Engineer: The target is a thiamine pyrophosphate enzyme TPP-binding domain-containing protein: MNLGHACAAIAAARKSLCPQAPLVATMSAQFVFDMLGEKERRIDSVPLMGGAAGLGLGIALAQPELPVIVVDGDASLLMELGGLVTVAHNKPRHFVHFVVHNSAQFNGLINLPTAGSEPTCDFGGMARAAGYDEVHRIDSIEALSAMLPTILSQQGTTFVDLVVAADPRRVGPEAPQPLLPELQFVRMRHAVRQLRSTLNG

The starting binder is a nanobody: QLQLVESGGGLVQAGGSMRLSCAASRNLDDYVEGWHRQAPGKQRELVAKILLSYIEYADSVKGRFTISRDNTKNTVYLQMNSLKVEDTAVYYCAAQDYEKRELYWGQGTQVTVSS

The predicted pose of the binder on its target:
Amino acid sequence: MNLGHACAAIAAARKSLCPQAPLVATMSAQFVFDMLGEKERRIDSVPLMGGAAGLGLGIALAQPELPVIVVDGDASLLMELGGLVTVAHNKPRHFVHFVVHNSAQFNGLINLPTAGSEPTCDFGGMARAAGYDEVHRIDSIEALSAMLPTILSQQGTTFVDLVVAADPRRVGPEAPQPLLPELQFVRMRHAVRQLRSTLNG
Amino acid sequence: QLQLVESGGGLVQAGGSMRLSCAASRNLDDYVEGWHRQAPGKQRELVAKILLSYIEYADSVKGRFTISRDNTKNTVYLQMNSLKVEDTAVYYCAAQDYEKRELYWGQGTQVTVSS
Repeated sequence: MNLGHACAAIAAARKSLCPQAPLVATMSAQFVFDMLGEKERRIDSVPLMGGAAGLGLGIALAQPELPVIVVDGDASLLMELGGLVTVAHNKPRHFVHFVVHNSAQFNGLINLPTAGSEPTCDFGGMARAAGYDEVHRIDSIEALSAMLPTILSQQGTTFVDLVVAADPRRVGPEAPQPLLPELQFVRMRHAVRQLRSTLNG
Repeated sequence: QLQLVESGGGLVQAGGSMRLSCAASRNLDDYVEGWHRQAPGKQRELVAKILLSYIEYADSVKGRFTISRDNTKNTVYLQMNSLKVEDTAVYYCAAQDYEKRELYWGQGTQVTVSS
């Protein structure tokens, strides 16, 4: 299972089953959702890694009737691991937390492996210990597609460890990084304003 | 390197059906694939896009057009039903690499809907 397919499956399920659900994305998932055109009710937690769960929690507490979907990264989760406890403690009514588990951090034009990102790292066990109500580990697109109706309908907190292949990143002049570092703060501000308008209208 | 070849265009009567095909020179499993069209004097517009189970249609074609994929043939299809004169355009196959965000185009195929 690759990142593009995982995000496409999540987007398709959201569109058909809960199109009103706010979607919080990390940088990697952000780019896939951009290419798909999945813009409605979406906020990206970039430029700050570690912020995805906290941002999703804030939305879930402000809009308790709505499901909230967070698509996080494994390195991003590790930067704010205590966020699992914060989410579980606040007991949002419908909070779905996906973590893309690719065992790599893309930084400085290369994938950087981290010990916490190893395939043996039990993020699901950490989420359960923090107090999440439901925990899944999914490593195939067939399993993800089959489970998404259940995952998106579960009440309380649901954690999903999405095991994806670590794809070789093309880097260099012919594959430049997206020019979004400064624009990500501006983009996030606009997305928040748009989401507030949509949810209050 | 990547080549997209459209086929299936031509002349069709209003209310009729037509199926467009886009054959890729290699596997595009990780690409966002789709169809765009350009009517005379207008800008190119999205018609439909697909990646796995994710499908998006332009509002003007919802319920009439269906995009689908045959991975064994590296081919994307556009089934066009209930065709209208305003569907007359050059139809372009498109594919976008998720990582590089580069957009690749076919040469286009003319669809003409007569009343």

Where do they meet?

Analyst: Mostly on the target's helices, around H5, A8, M35 and L36. Numbering runs sequentially along each chain, not by an antibody scheme. The binder's CDR1 reaches target N2 and H5, CDR2 covers target A8 and L36, and CDR3 lies by target M35 and D167. Every structure and change in binding here comes from computation, not measurement.

Engineer: Round one is E99F in CDR3, where the binder's glutamate sits near target D167, another negative charge. Is it expected to enhance or reduce affinity?

Analyst: It is expected to enhance it. The phenylalanine rests against target D167 and V171, probably trading charge repulsion for useful packing. This variant becomes the reference, the best design so far, on which the next replacement is made.

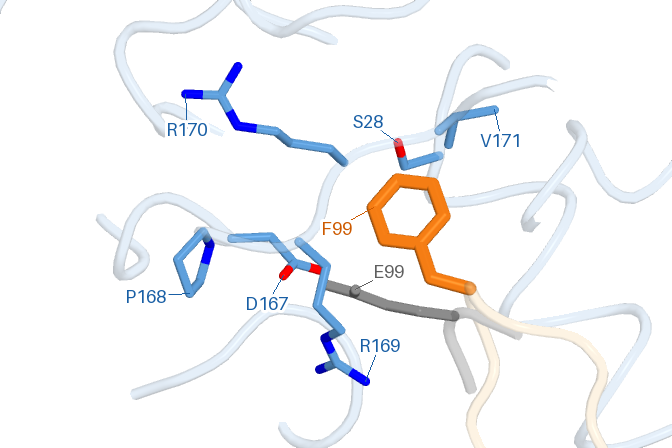
Binder E99F near target D167 and V171, with the old side chain gray, the new one orange and target residues blue. Each close-up shows one of several predicted models, with close polar atoms joined by dashes; the text counts only contacts that most of the models share.

Engineer: Round two pairs L51V and Y54H in CDR2. Binder L51 touches target G4, A8 and L36. Binder Y54 lies against target A8, A11, A12 and L36 and hydrogen-bonds to E38. Is this an upgrade?

Analyst: No, it's a large predicted downgrade, and no reliable binding pose emerges. Both side chains shrink, which may leave that nonpolar patch poorly covered, but the loss can't be pinned on either alone.

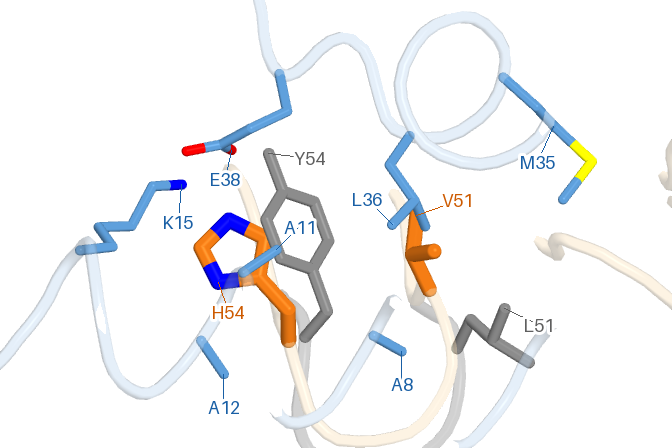
Binder L51V and Y54H, laid onto the earlier design's pose, near target A8, A11, A12, L36 and E38.

Engineer: Round three combines D29R and Y98I. Binder D29 hydrogen-bonds through its backbone to target H5, while binder Y98 touches target L3, V32 and M35 and hydrogen-bonds to D167. Better, worse or a tie?

Analyst: Better, by prediction, and both replacements join the reference. Binder R29 keeps the backbone bond and adds packing against target H5, and binder I98 settles against target G4. Target N2 also gains a hydrogen bond from binder D30 and contact with binder F99. The loops may fit more closely, though neither replacement's share is isolated.

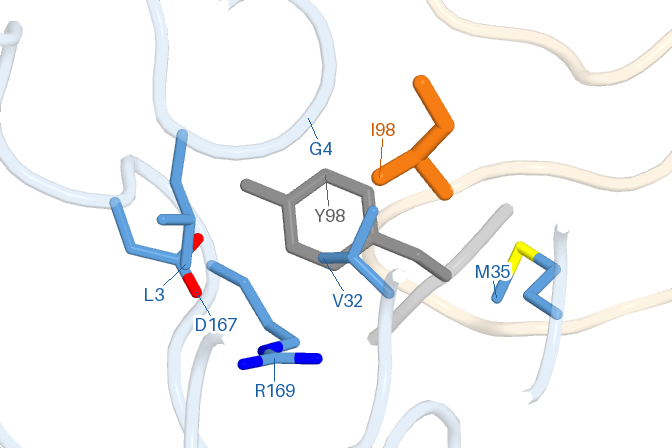
Binder Y98I with target L3, G4, V32, M35 and D167.

Engineer: Round four is R101K in CDR3. The arginine lies against target F31 and M35. Does the replacement damage binding?

Analyst: It does; predicted binding suffers. The lysine finds no lasting contact. Elsewhere, binder Y54 touches target K15, and binder E56 comes near the like charge of target E38. Since lysine is also positive, arginine's reach and flat end group probably matter more than charge alone.

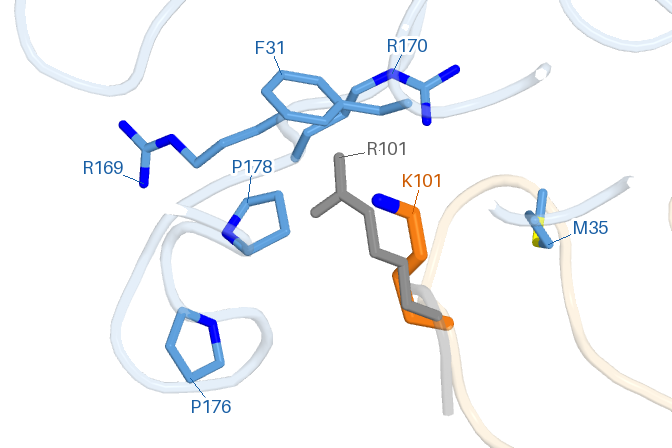
Binder R101K with target F31, M35, R169 and P178.

Engineer: Round five is D30S in CDR1, where the aspartate hydrogen-bonds to target N2 and H5. Would that disrupt binding?

Analyst: Yes, modelled binding is severely disrupted. Serine keeps the bond to target N2 but not to H5. Binder I98 picks up target M35, while binder F99 loses target R169. A short, neutral hydroxyl seems unable to bridge both partners as the carboxylate does.

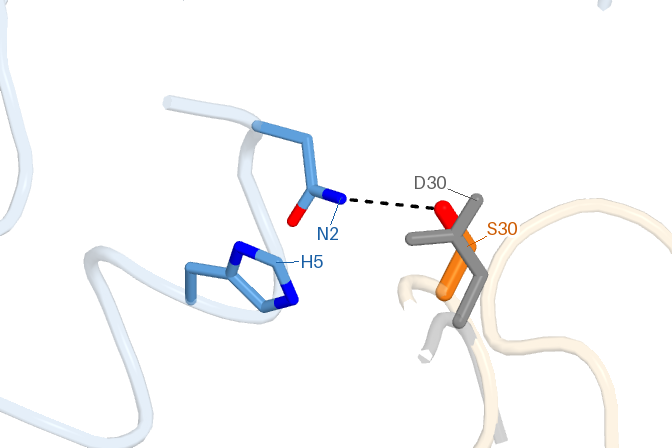
Binder D30S beside target N2 and H5.

Engineer: Round six is I98G, at the binder isoleucine that rests on target G4. Should affinity rise or fall?

Analyst: It is expected to fall sharply, and the binder can't be placed with confidence. Glycine removes the side chain and frees the backbone, so lost packing and a looser CDR3 are both plausible causes.

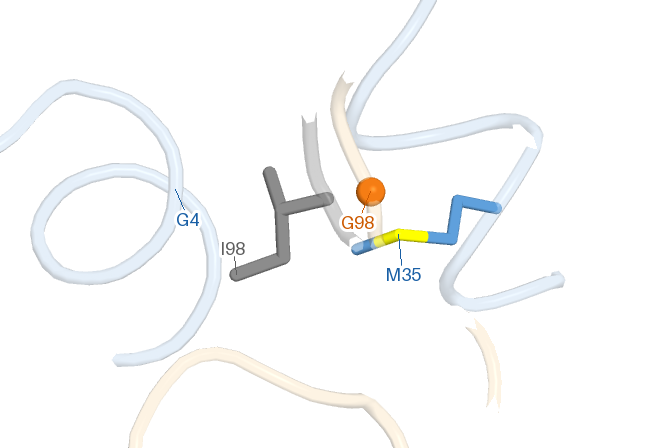
Binder I98G beside target G4 and M35.

Engineer: Round seven brings K49W and F99E. Binder K49 hydrogen-bonds to the backbone of target M35 and touches L36. Binder F99 contacts target N2, D167, P168 and R169. Is the pair an upgrade over the reference?

Analyst: No, the prediction is a steep downgrade, without a dependable pose. Glutamate at 99 undoes round one and presumably restores the repulsion with target D167. Tryptophan may also crowd the lysine's site, but its own effect is unknown.

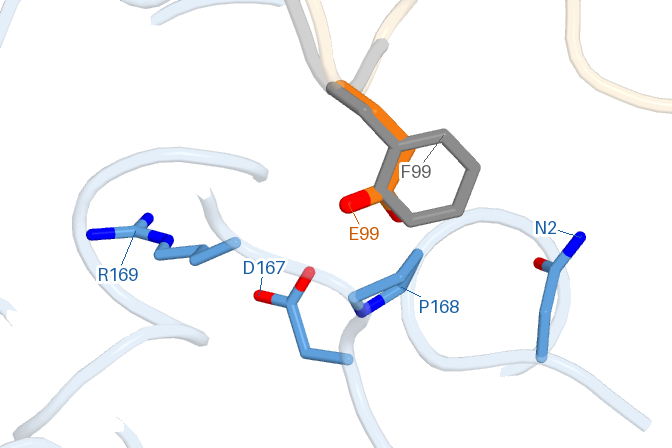
Binder F99E with target N2, D167, P168 and R169.

Engineer: Round eight is L52I in CDR2. The leucine touches target H5 and I141. Would you tag it better, worse or a tie?

Analyst: A predicted tie, so the reference keeps leucine. Isoleucine holds on to target H5 but not I141, and binder K49 gains a hydrogen bond to the backbone of target L36. Those shifts may offset each other, or the lost contact may matter little.

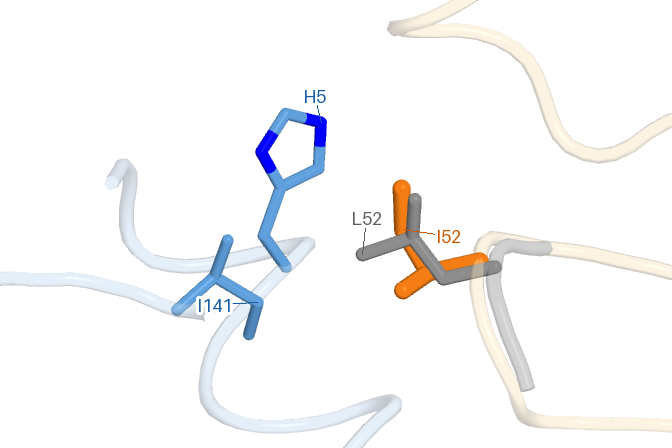
Binder L52I beside target H5 and I141.

Engineer: Round nine is R101L, back at the binder arginine lying on target F31 and M35. Does it harm binding?

Analyst: It does; computed binding weakens. Leucine touches target P178 instead, and binder K49 again gains the bond to the backbone of target L36. Like lysine, leucine gives up target F31 and M35, suggesting that a nonpolar side chain alone can't substitute for arginine's length and shape.

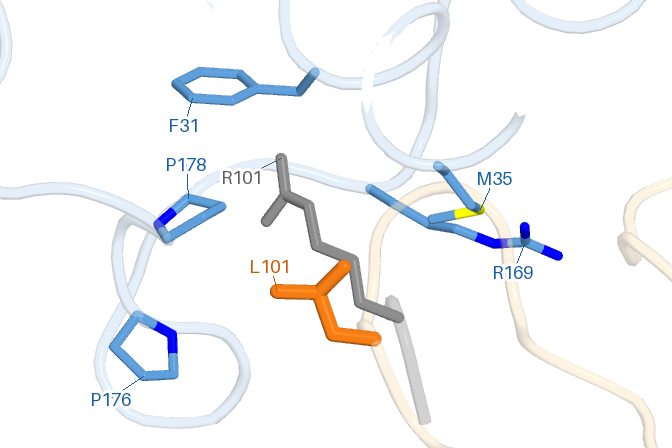
Binder R101L with target F31, M35 and P178.

Engineer: Round ten pairs L51N with F99W. Binder L51 now touches target A8 and L36, and binder F99 meets target N2, D167, P168 and R169. Would binding be disrupted?

Analyst: Yes, heavily, according to the prediction, which yields no trustworthy pose. Asparagine puts a polar amide on a nonpolar patch, and tryptophan may be too bulky for its site. Either or both could be responsible.

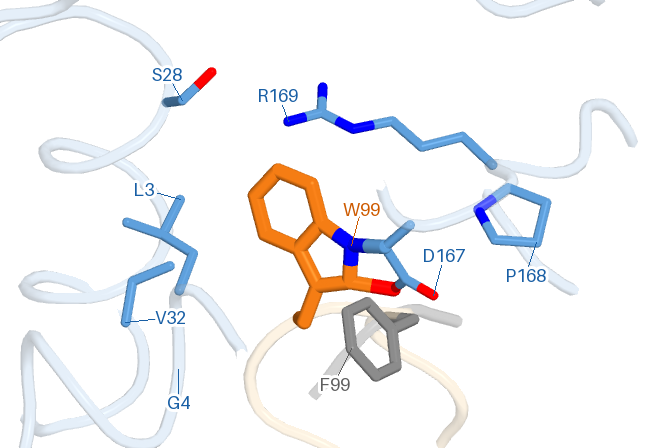
Binder F99W with target G4, D167, P168 and R169.

Engineer: Round eleven combines D30Q and L51F. The binder's aspartate bonds to target N2 and H5, and its leucine sits against target A8 and L36. Is the pair expected to be affinity-enhancing or affinity-reducing?

Analyst: Expected to be strongly reducing, with the binder's placement uncertain. Glutamine is longer than aspartate and uncharged, so it may miss those hydrogen bonds, while phenylalanine may overfill the leucine's space. This round can't separate the two.

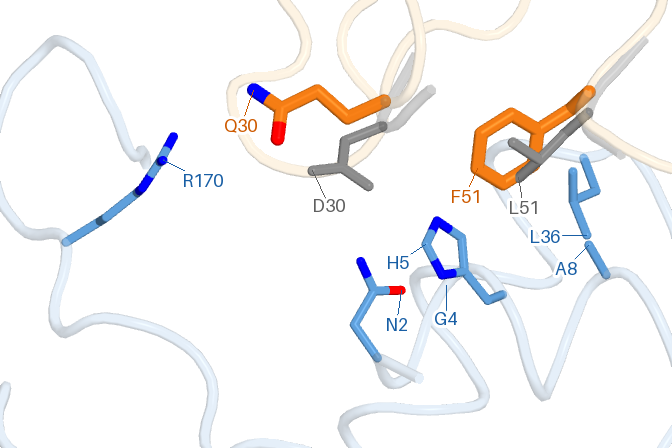
Binder D30Q and L51F with target N2, H5, A8 and L36.

Engineer: Round twelve is E56R in CDR2. The glutamate forms a salt bridge with target K15. Is that an upgrade?

Analyst: Yes, it's a predicted upgrade, and it joins the reference. The arginine forms salt bridges with target E38 and E40, lies against G37 and hydrogen-bonds to that glycine's backbone. These gains apparently outweigh having the positive target K15 nearby. Meanwhile, binder V32 shifts from target M35 to L36, binder Y54 adds packing with target E38, and binder F99 loses its packing with target R169.

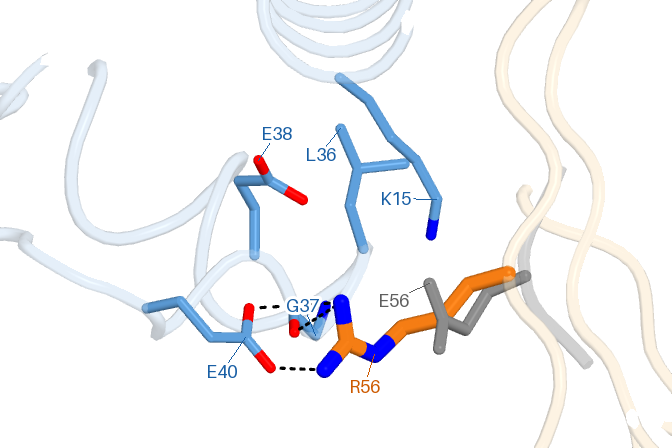
Binder E56R with target K15, G37, E38 and E40.

Engineer: Round thirteen is L51K alone, at the binder leucine touching target A8 and L36. Better, worse or a tie?

Analyst: Far worse in the prediction, with no convincing pose. Burying a charge against alanine and leucine is probably costly. Every variant that alters binder L51 fares poorly, though only this one isolates the position.

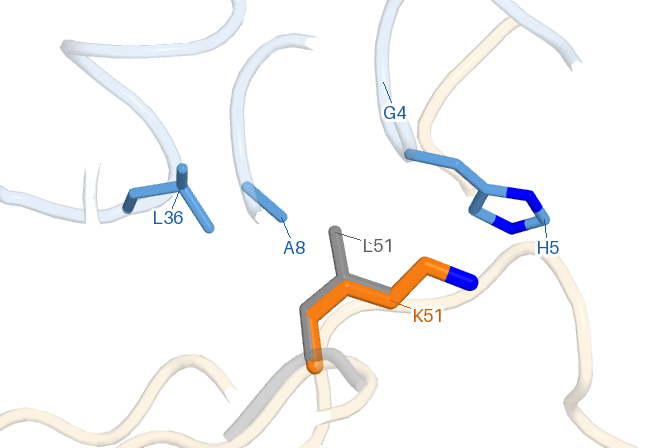
Binder L51K, laid onto the earlier design's pose, near target G4, H5, A8 and L36.

Engineer: Round fourteen is D30K, replacing the binder aspartate that bonds to target N2 and H5. Assess whether that damages binding.

Analyst: It does; modelled binding suffers. Lysine only grazes target N2, and both hydrogen bonds go. As with serine, the likely cost is losing the link to both partners, although the contacts don't explain why serine's drop is larger.

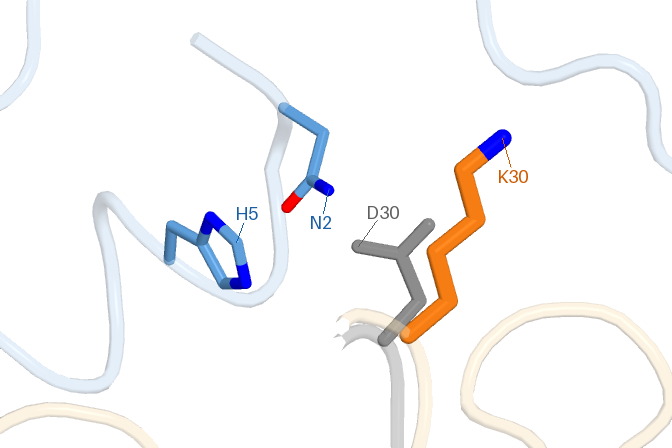
Binder D30K beside target N2 and H5.

Engineer: Round fifteen is Y54T. The binder's tyrosine spans target A8, A11, A12, L36 and E38, with a hydrogen bond to that glutamate. Would threonine disrupt binding?

Analyst: Yes, predicted binding is badly disrupted, and no pose is reliable. Threonine has a hydroxyl too, but is probably too short to cover the patch or reach target E38. That fits round two, where the smaller histidine occupies this position.

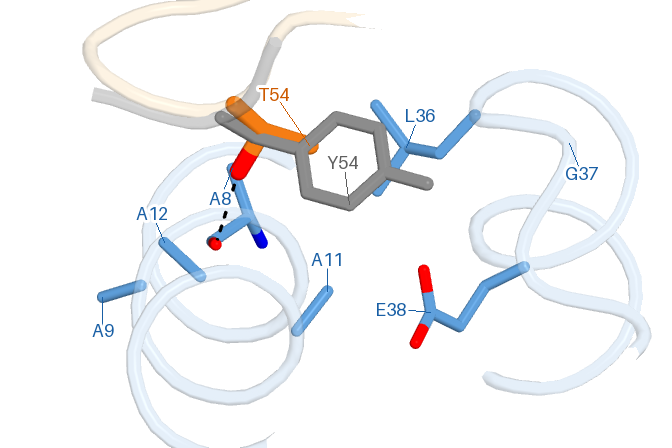
Binder Y54T with target A8, A11, A12, L36 and E38.

Engineer: Which design comes out best overall?

Analyst: The reference from round twelve, carrying D29R, E56R, Y98I and E99F. It is predicted to bind far better than the start, with a confidently modelled interface. Its sequence is: QLQLVESGGGLVQAGGSMRLSCAASRNLRDYVEGWHRQAPGKQRELVAKILLSYIRYADSVKGRFTISRDNTKNTVYLQMNSLKVEDTAVYYCAAQDIFKRELYWGQGTQVTVSS

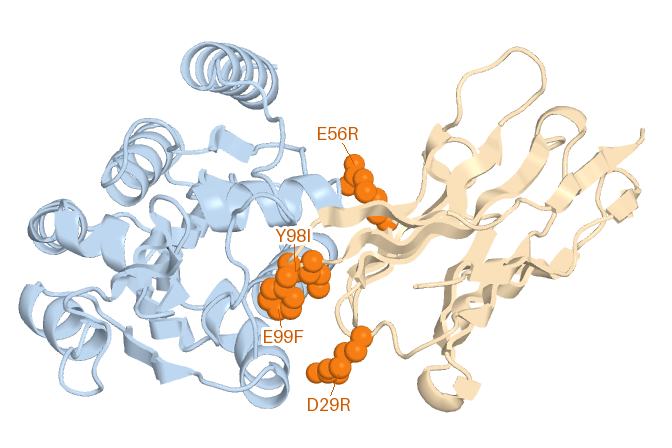
The whole final complex, with the target pale blue, the binder pale orange and side chains that differ from the start as orange spheres.

Engineer: So what does this target want from a binder?

Analyst: The predictions favor nonpolar cover for the patch around target A8 and L36, supplied by leucine at binder position 51 and tyrosine at 54. They favor aspartate at 30, bonding to target N2 and H5, and arginine at 56, facing target E38 and E40. In CDR3 they prefer phenylalanine at 99, beside target D167, and arginine at 101, across target F31 and M35. Arginine at 29 and isoleucine at 98 are favored as a pair, while position 52 accepts leucine or isoleucine.

They argue against lysine at 51, a small side chain at 54, serine or lysine at 30, glycine at 98 and glutamate at 99. At 101, neither lysine's charge nor leucine's nonpolar bulk is predicted to stand in for arginine.